Researcher: The target is a methylated-DNA--protein-cysteine methyltransferase from the Cyanobacteriota/Melainabacteria group: MFRYSIFNTLLGHMGVVASTKGLHMIILPRKSEREIKEFLEEHYALELHRDEKRLAGIARKIKGYLNGKMVTFREDLDVGGATPFEMRVWDTVYGIPYGEVRSYAWVAEQVGNPKEVRAVGQALKRNRLPIIIPCHRVINKSGDLGGFAGGVDLKRKLLKIEGRVW

The starting binder is a nanobody: EVQLQASGGGLVQAGGSLRLSCAASGSIFNSRDVAWYRQSPGKERELVAKSEDNEIEYADSVKGRFTISNDAAKNTVDLQMNSLKPEDTAVYYCNAEFRSIIGGTTKRQNVWGQGTQVTVSS

How does it sit?

Modeller: All structures and outcomes here come from computation rather than measurement. Numbering is sequential along each chain, not an antibody scheme.

In the binder's CDR3, Ile101 nestles against target Trp90, Asp91, Tyr94 and Ile133, and Arg99 lies against Arg74 and Tyr94. Gly104 makes backbone hydrogen bonds with target Val79 and Gly80, as Thr106 does with Leu77. From the other loops, Asp33 and Asp53 form salt bridges with target Arg74, while Asn30 and Asn54 touch target Gly95 and Met70, respectively.

Researcher: What do the binder replacements p.Asp33Tyr and p.Asp53Glu do to affinity?

Modeller: Predicted affinity holds steady, so the starting design remains the current lead. Tyr33 gives up the salt bridge to target Arg74. Glu53 keeps its own bridge and rests against target Thr72 instead of hydrogen bonding to it. Two acids here may be unnecessary.

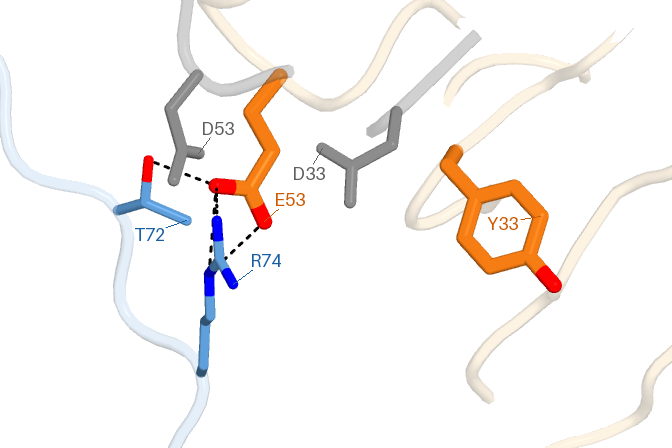
Replacements p.Asp53Glu and p.Asp33Tyr, with old side chains gray, new ones orange, and target Thr72 and Arg74 blue. The close-ups each come from a single predicted structure, whose polar contacts are dashed; the text goes by what most predictions agree on, which may be fewer bonds.

Researcher: What is the expected effect of p.Asn30Ser with p.Ile101Asn?

Modeller: They are expected to diminish binding greatly, and no reliable pose emerges. Ile101 sits in a largely hydrophobic target patch that probably suits polar asparagine poorly, though losing Asn30 beside target Gly95 could also contribute.

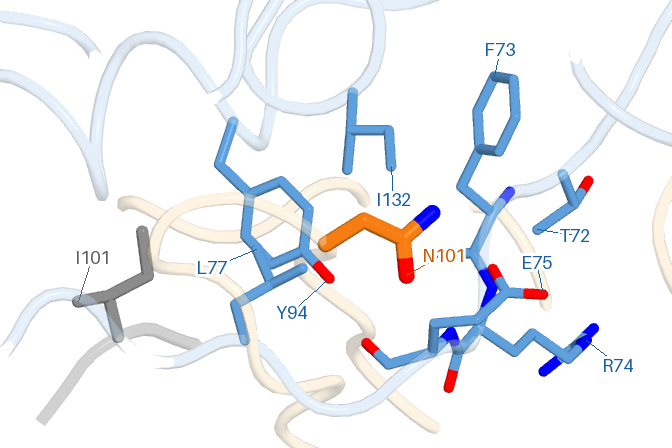
Replacement p.Ile101Asn, laid onto the earlier pose, with target Arg74, Leu77 and Tyr94.

Researcher: Do p.Arg99Lys and p.Thr106Phe leave the target bound more firmly?

Modeller: No, far less firmly by prediction, with no dependable placement. Lysine keeps the charge at 99, whereas phenylalanine adds a bulky ring where Thr106 hydrogen bonds to target Leu77. That makes it the likelier culprit, although neither is isolated.

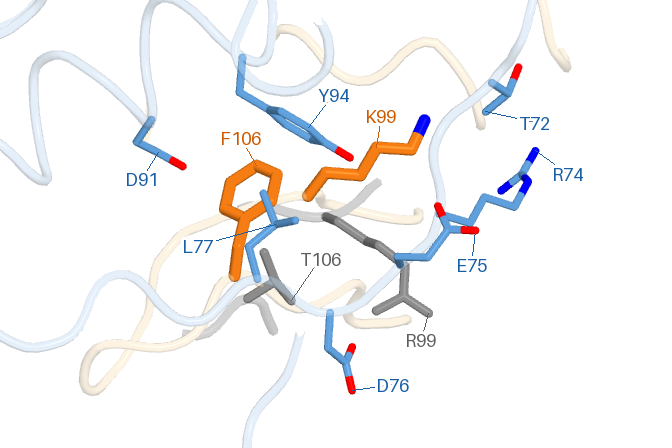
Replacements p.Thr106Phe and p.Arg99Lys with target Arg74, Leu77 and Tyr94.

Researcher: Do p.Asp33Gln, p.Glu52Arg and p.Thr106Ile make a weaker binder?

Modeller: Yes, a much weaker one is predicted, and its pose is uncertain. Two acids near target Arg74 disappear and a positive charge arrives, which could repel it. Isoleucine is branched like threonine but has no hydroxyl to offer target Leu77.

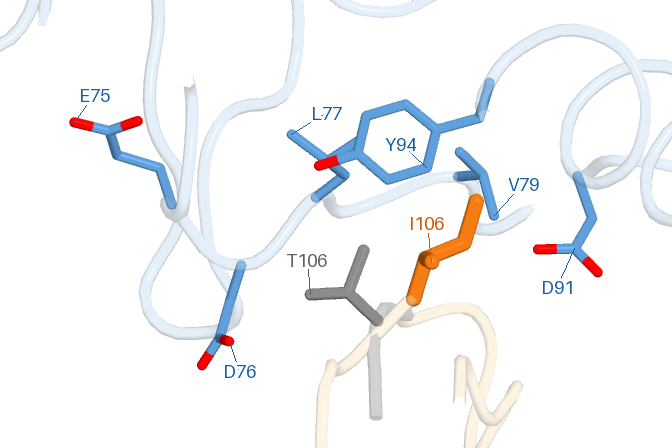
Replacement p.Thr106Ile with target Asp76, Leu77 and Tyr94.

Researcher: Is the variant with p.Ser31Gln and p.Arg99Gln better, worse or the same?

Modeller: About the same in predicted binding, so it is not kept. Gln31 reaches target Tyr94, where serine has no steady contact. Gln99 retains the contacts with target Arg74 and Tyr94 and adds a hydrogen bond to Arg74's backbone, suggesting that the charge at 99 is dispensable.

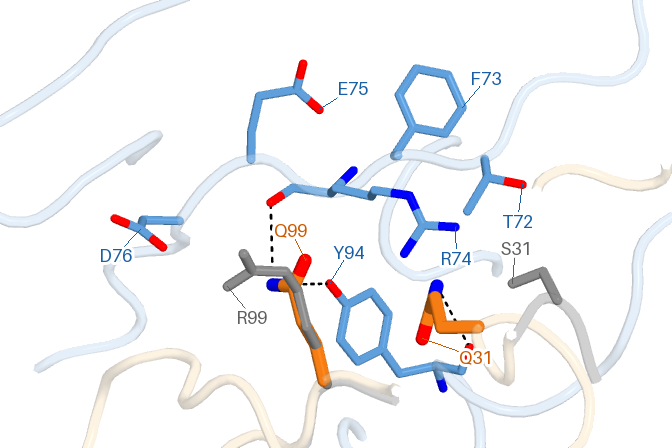
Replacements p.Arg99Gln and p.Ser31Gln with target Arg74 and Tyr94.

Researcher: What do p.Gly104Val and p.Thr106Lys do to affinity?

Modeller: They lower predicted affinity sharply, leaving no trustworthy pose. Both original residues pair with the target's backbone between Leu77 and Gly80. A branched valine or a long, charged lysine might disrupt that close approach.

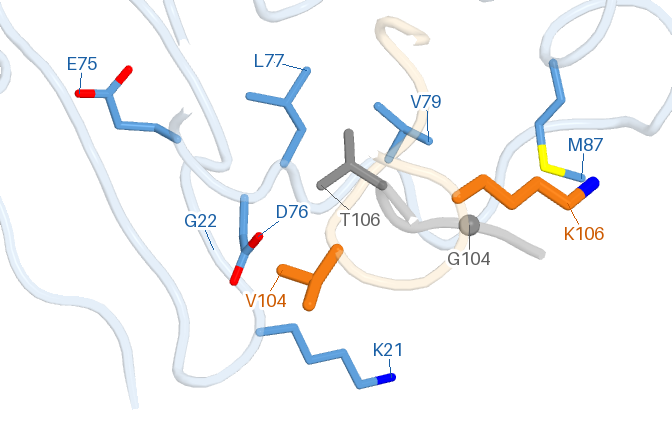
Replacements p.Thr106Lys and p.Gly104Val, laid onto the earlier pose, with target Leu77 and Val79.

Researcher: What effect should I expect from p.Ile28Asn with p.Arg99Ile?

Modeller: They are expected to enhance binding, and this variant becomes the current lead. Binder position 28 has no steady contact either way. Ile99 stays against target Tyr94 but leaves Arg74. A hydrophobic side chain may suit that ring while removing a positive charge beside the target's arginine.

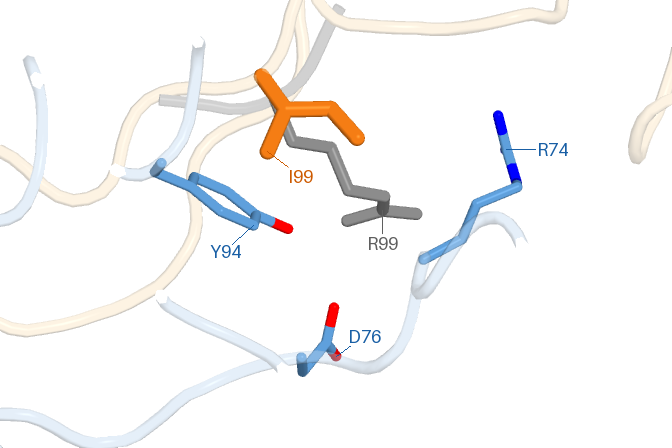
Replacement p.Arg99Ile with target Arg74, Asp76 and Tyr94.

Researcher: Is the target held more firmly with p.Asn30Tyr, p.Ile102Glu and p.Thr106Trp?

Modeller: No, the predicted hold is far weaker, and the binder cannot be placed reliably. Ile102 lies against target Arg88 and Asp91, so glutamate might be repelled by the latter. Tryptophan may crowd the pairing with target Leu77, and Tyr30 adds bulk at the Gly95 contact.

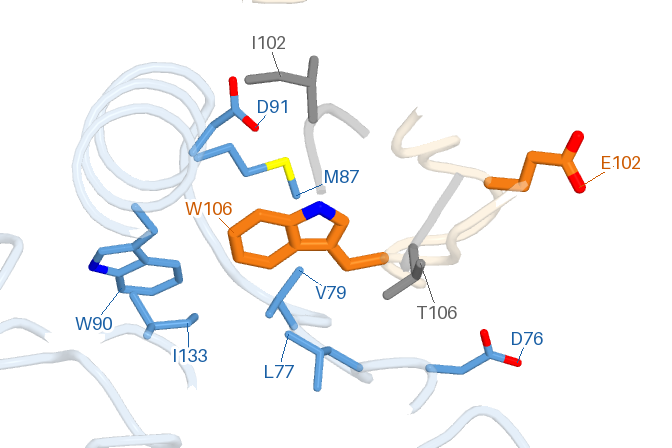
Replacements p.Thr106Trp and p.Ile102Glu with target Leu77, Trp90 and Asp91.

Researcher: Do p.Asn54Thr and p.Gly104Asn weaken the binder?

Modeller: Yes, it is predicted to be much weaker. Thr54 only grazes target Met70, and Asn104 keeps the backbone bond to target Val79 but loses the one to Gly80. Binder Ser100 also loses its hydrogen bond to target Asp91, suggesting a disturbance along CDR3.

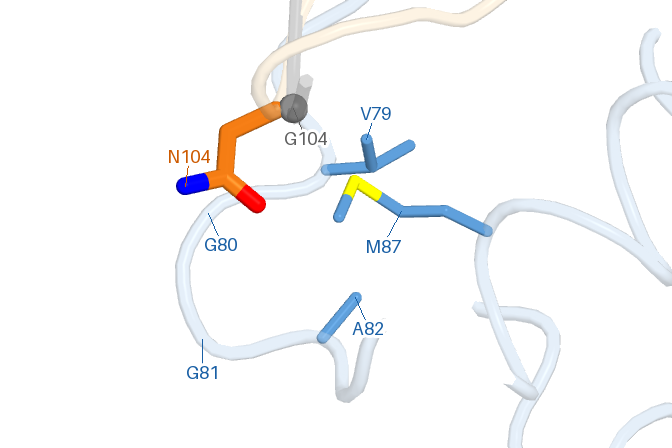
Replacement p.Gly104Asn with target Val79, Gly80 and Met87.

Researcher: How does the variant with p.Glu97Asp, p.Gly103Val and p.Gly104Leu compare with the current lead?

Modeller: Its computed binding is far worse, without a credible pose. Shortening Glu97 could break its salt bridge to target Arg74, and replacing both glycines may restrict the turn beside target Val79 and Gly80.

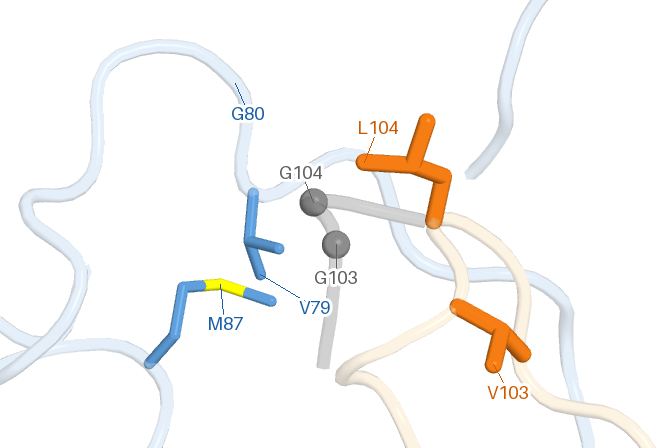
Replacements p.Gly104Leu and p.Gly103Val with target Val79, Gly80 and Met87.

Researcher: What happens to affinity with p.Asn54Val and p.Ile102Leu?

Modeller: Nothing meaningful is predicted, so the current lead stays. Val54 still meets target Met70, and Leu102 covers target Arg88 and Asp91 much as isoleucine does. Binder Glu97 loses its salt bridge without evident net cost.

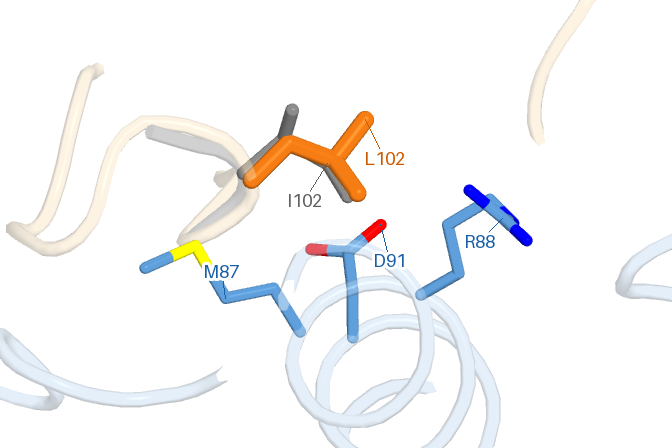
Replacement p.Ile102Leu with target Met87, Arg88 and Asp91.

Researcher: What is expected from p.Phe29Gly, p.Asp33Trp and p.Ile102Leu together?

Modeller: Enhanced binding is expected, and all three are carried forward. Neither Gly29 nor Trp33 contacts the target steadily, and Leu102 keeps the same partners. Binder Arg32 settles against target Arg74, while the salt bridges from positions 33 and 97 disappear. These contacts do not readily explain the gain.

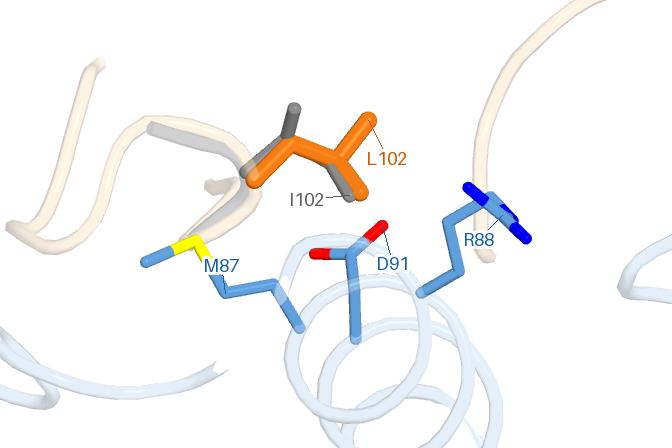
Replacement p.Ile102Leu in this variant, with target Met87, Arg88 and Asp91.

Researcher: Do p.Asn54Ser and p.Gly104Arg give a firmer hold?

Modeller: No, the modelled hold is less firm. Position 54 just brushes target Met70 either way. Arg104 reaches target Met87 and hydrogen bonds to Ala82's backbone, but these gains may not repay the lost backbone bond to Gly80.

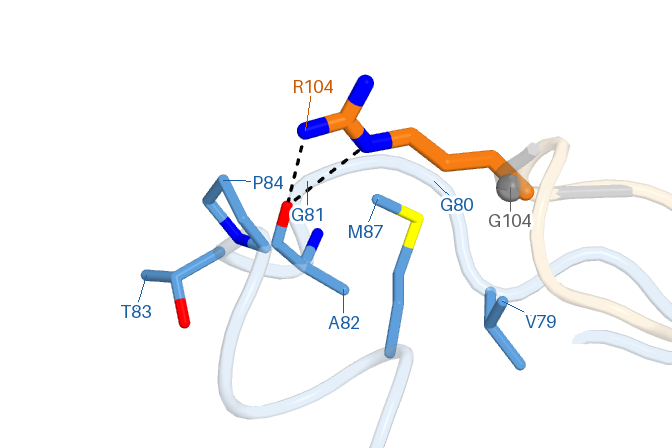
Replacement p.Gly104Arg with target Val79, Gly80, Ala82 and Met87.

Researcher: Is the binder weaker with p.Ser31Asn and p.Gly104Tyr?

Modeller: Not weaker, just equivalent by prediction, so neither is kept. Asn31 retains serine's backbone bond to target Arg74. Tyr104 preserves the bonds to both target Val79 and Gly80 while lying against Ala82 and Met87. Bulk at 104 seems tolerable when that pairing survives.

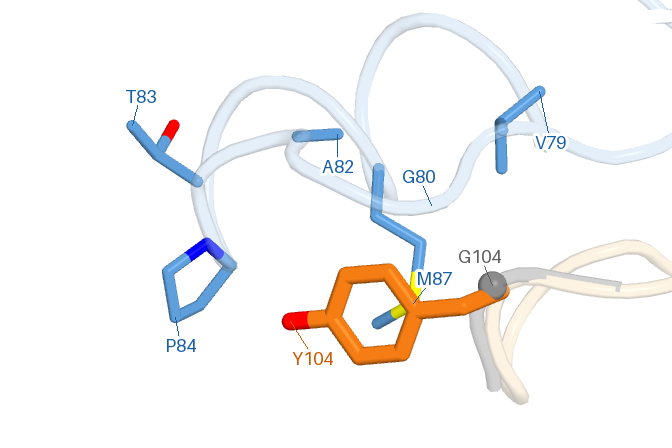
Replacement p.Gly104Tyr with target Val79, Gly80, Ala82 and Met87.

Researcher: Is binding better, worse or the same with p.Asp53Tyr and p.Ser100Ile?

Modeller: Far worse, as predicted here. Tyr53 leans on target Thr72 and Arg74 but cannot form aspartate's salt bridge, and Ile100 cannot make serine's hydrogen bond to target Asp91. Binder Ile101 also loses contact with target Leu77 and Val79, so CDR3 may sit less snugly.

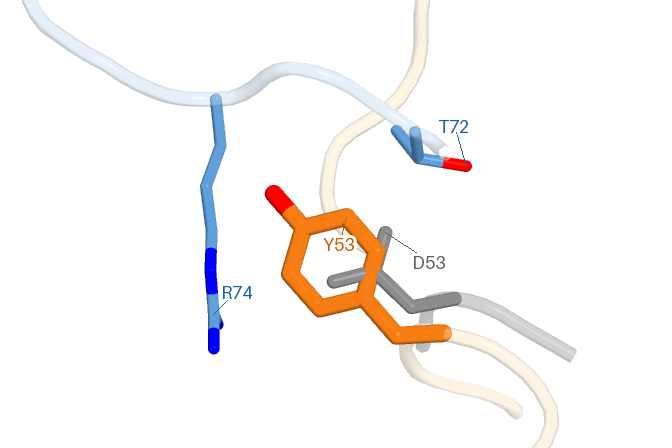
Replacement p.Asp53Tyr with target Thr72 and Arg74.

Researcher: What do p.Ser31Leu and p.Asn54Val do to affinity?

Modeller: They raise predicted affinity, and both join the current lead. Val54 fits against target Met70 and Tyr98, a plausible hydrophobic match where asparagine makes little contact. Leu31 loses the backbone bond to target Arg74, but neighbouring Arg32 gains a hydrogen bond to target Phe73's backbone. Since the earlier Val54 variant is neutral, the gain may depend on Leu31 or the surrounding sequence.

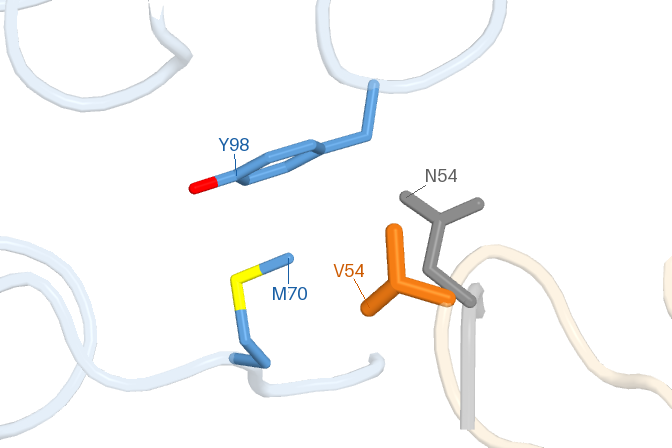
Replacement p.Asn54Val, with the old binder laid onto the new pose, beside target Met70 and Tyr98.

Researcher: What is the expected effect of p.Asn28Ile, p.Leu31Ser and p.Trp33Asp?

Modeller: These reversions are expected to diminish binding greatly. Asp33 regains its salt bridge to target Arg74, and positions 28 and 31 still lack steady contacts. However, binder Asn30 loses target Asp91 and Gly95, and Arg32 loses its bond to Phe73. The replaced residues may help position CDR1 indirectly.

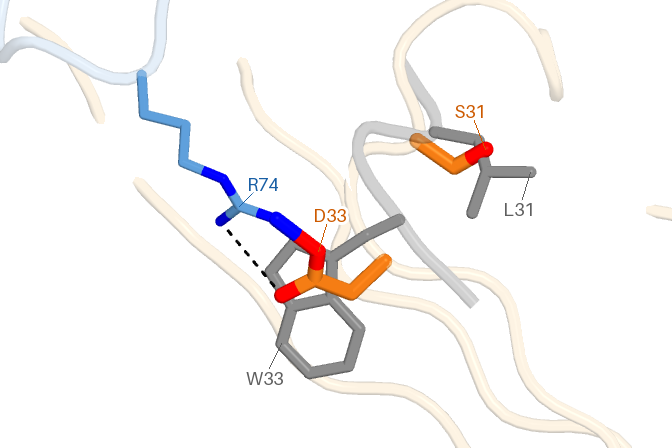
Replacements p.Trp33Asp and p.Leu31Ser with target Arg74.

Researcher: Which design is best overall?

Modeller: The one carrying p.Ile28Asn, p.Phe29Gly, p.Ser31Leu, p.Asp33Trp, p.Asn54Val, p.Arg99Ile and p.Ile102Leu. It is predicted to bind far better than the start, with moderate confidence in its interface. Its sequence is: EVQLQASGGGLVQAGGSLRLSCAASGSNGNLRWVAWYRQSPGKERELVAKSEDVEIEYADSVKGRFTISNDAAKNTVDLQMNSLKPEDTAVYYCNAEFISILGGTTKRQNVWGQGTQVTVSS

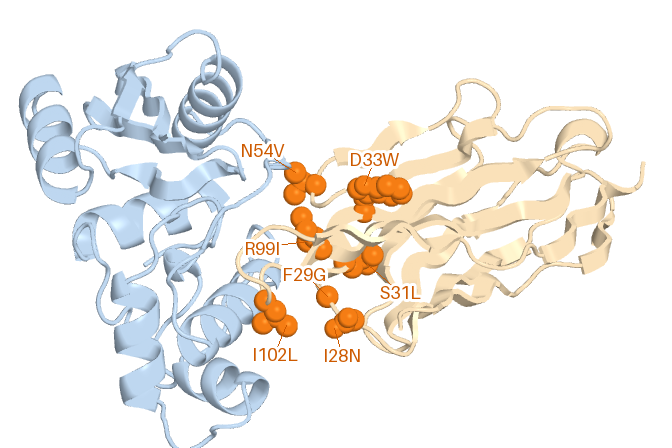
The final complex, with the target pale blue, the binder pale orange and side chains that differ from the start as orange spheres.

Researcher: What does this target want from a binder?

Modeller: The predictions favor an interface carried by CDR3. Hydrophobic Ile99 and Ile101 cover the target's Tyr94 region, Leu102 meets Arg88 and Asp91, and small, polar Ser100 bonds to Asp91. Gly104 and Thr106 pair with the target's backbone, with tyrosine also tolerated at 104.

Around that core, they favor hydrophobic Val54 against target Met70 and Tyr98, and a CDR1 that lets Asn30 and Arg32 reach the target's backbone. An acid, here Glu52, complements target Arg74, but restoring a salt bridge does not guarantee a gain.

They argue against a polar residue at binder position 101, losing the backbone bond to target Gly80, and larger residues in place of Thr106. Every variant combines replacements, so these preferences for single positions remain inferences.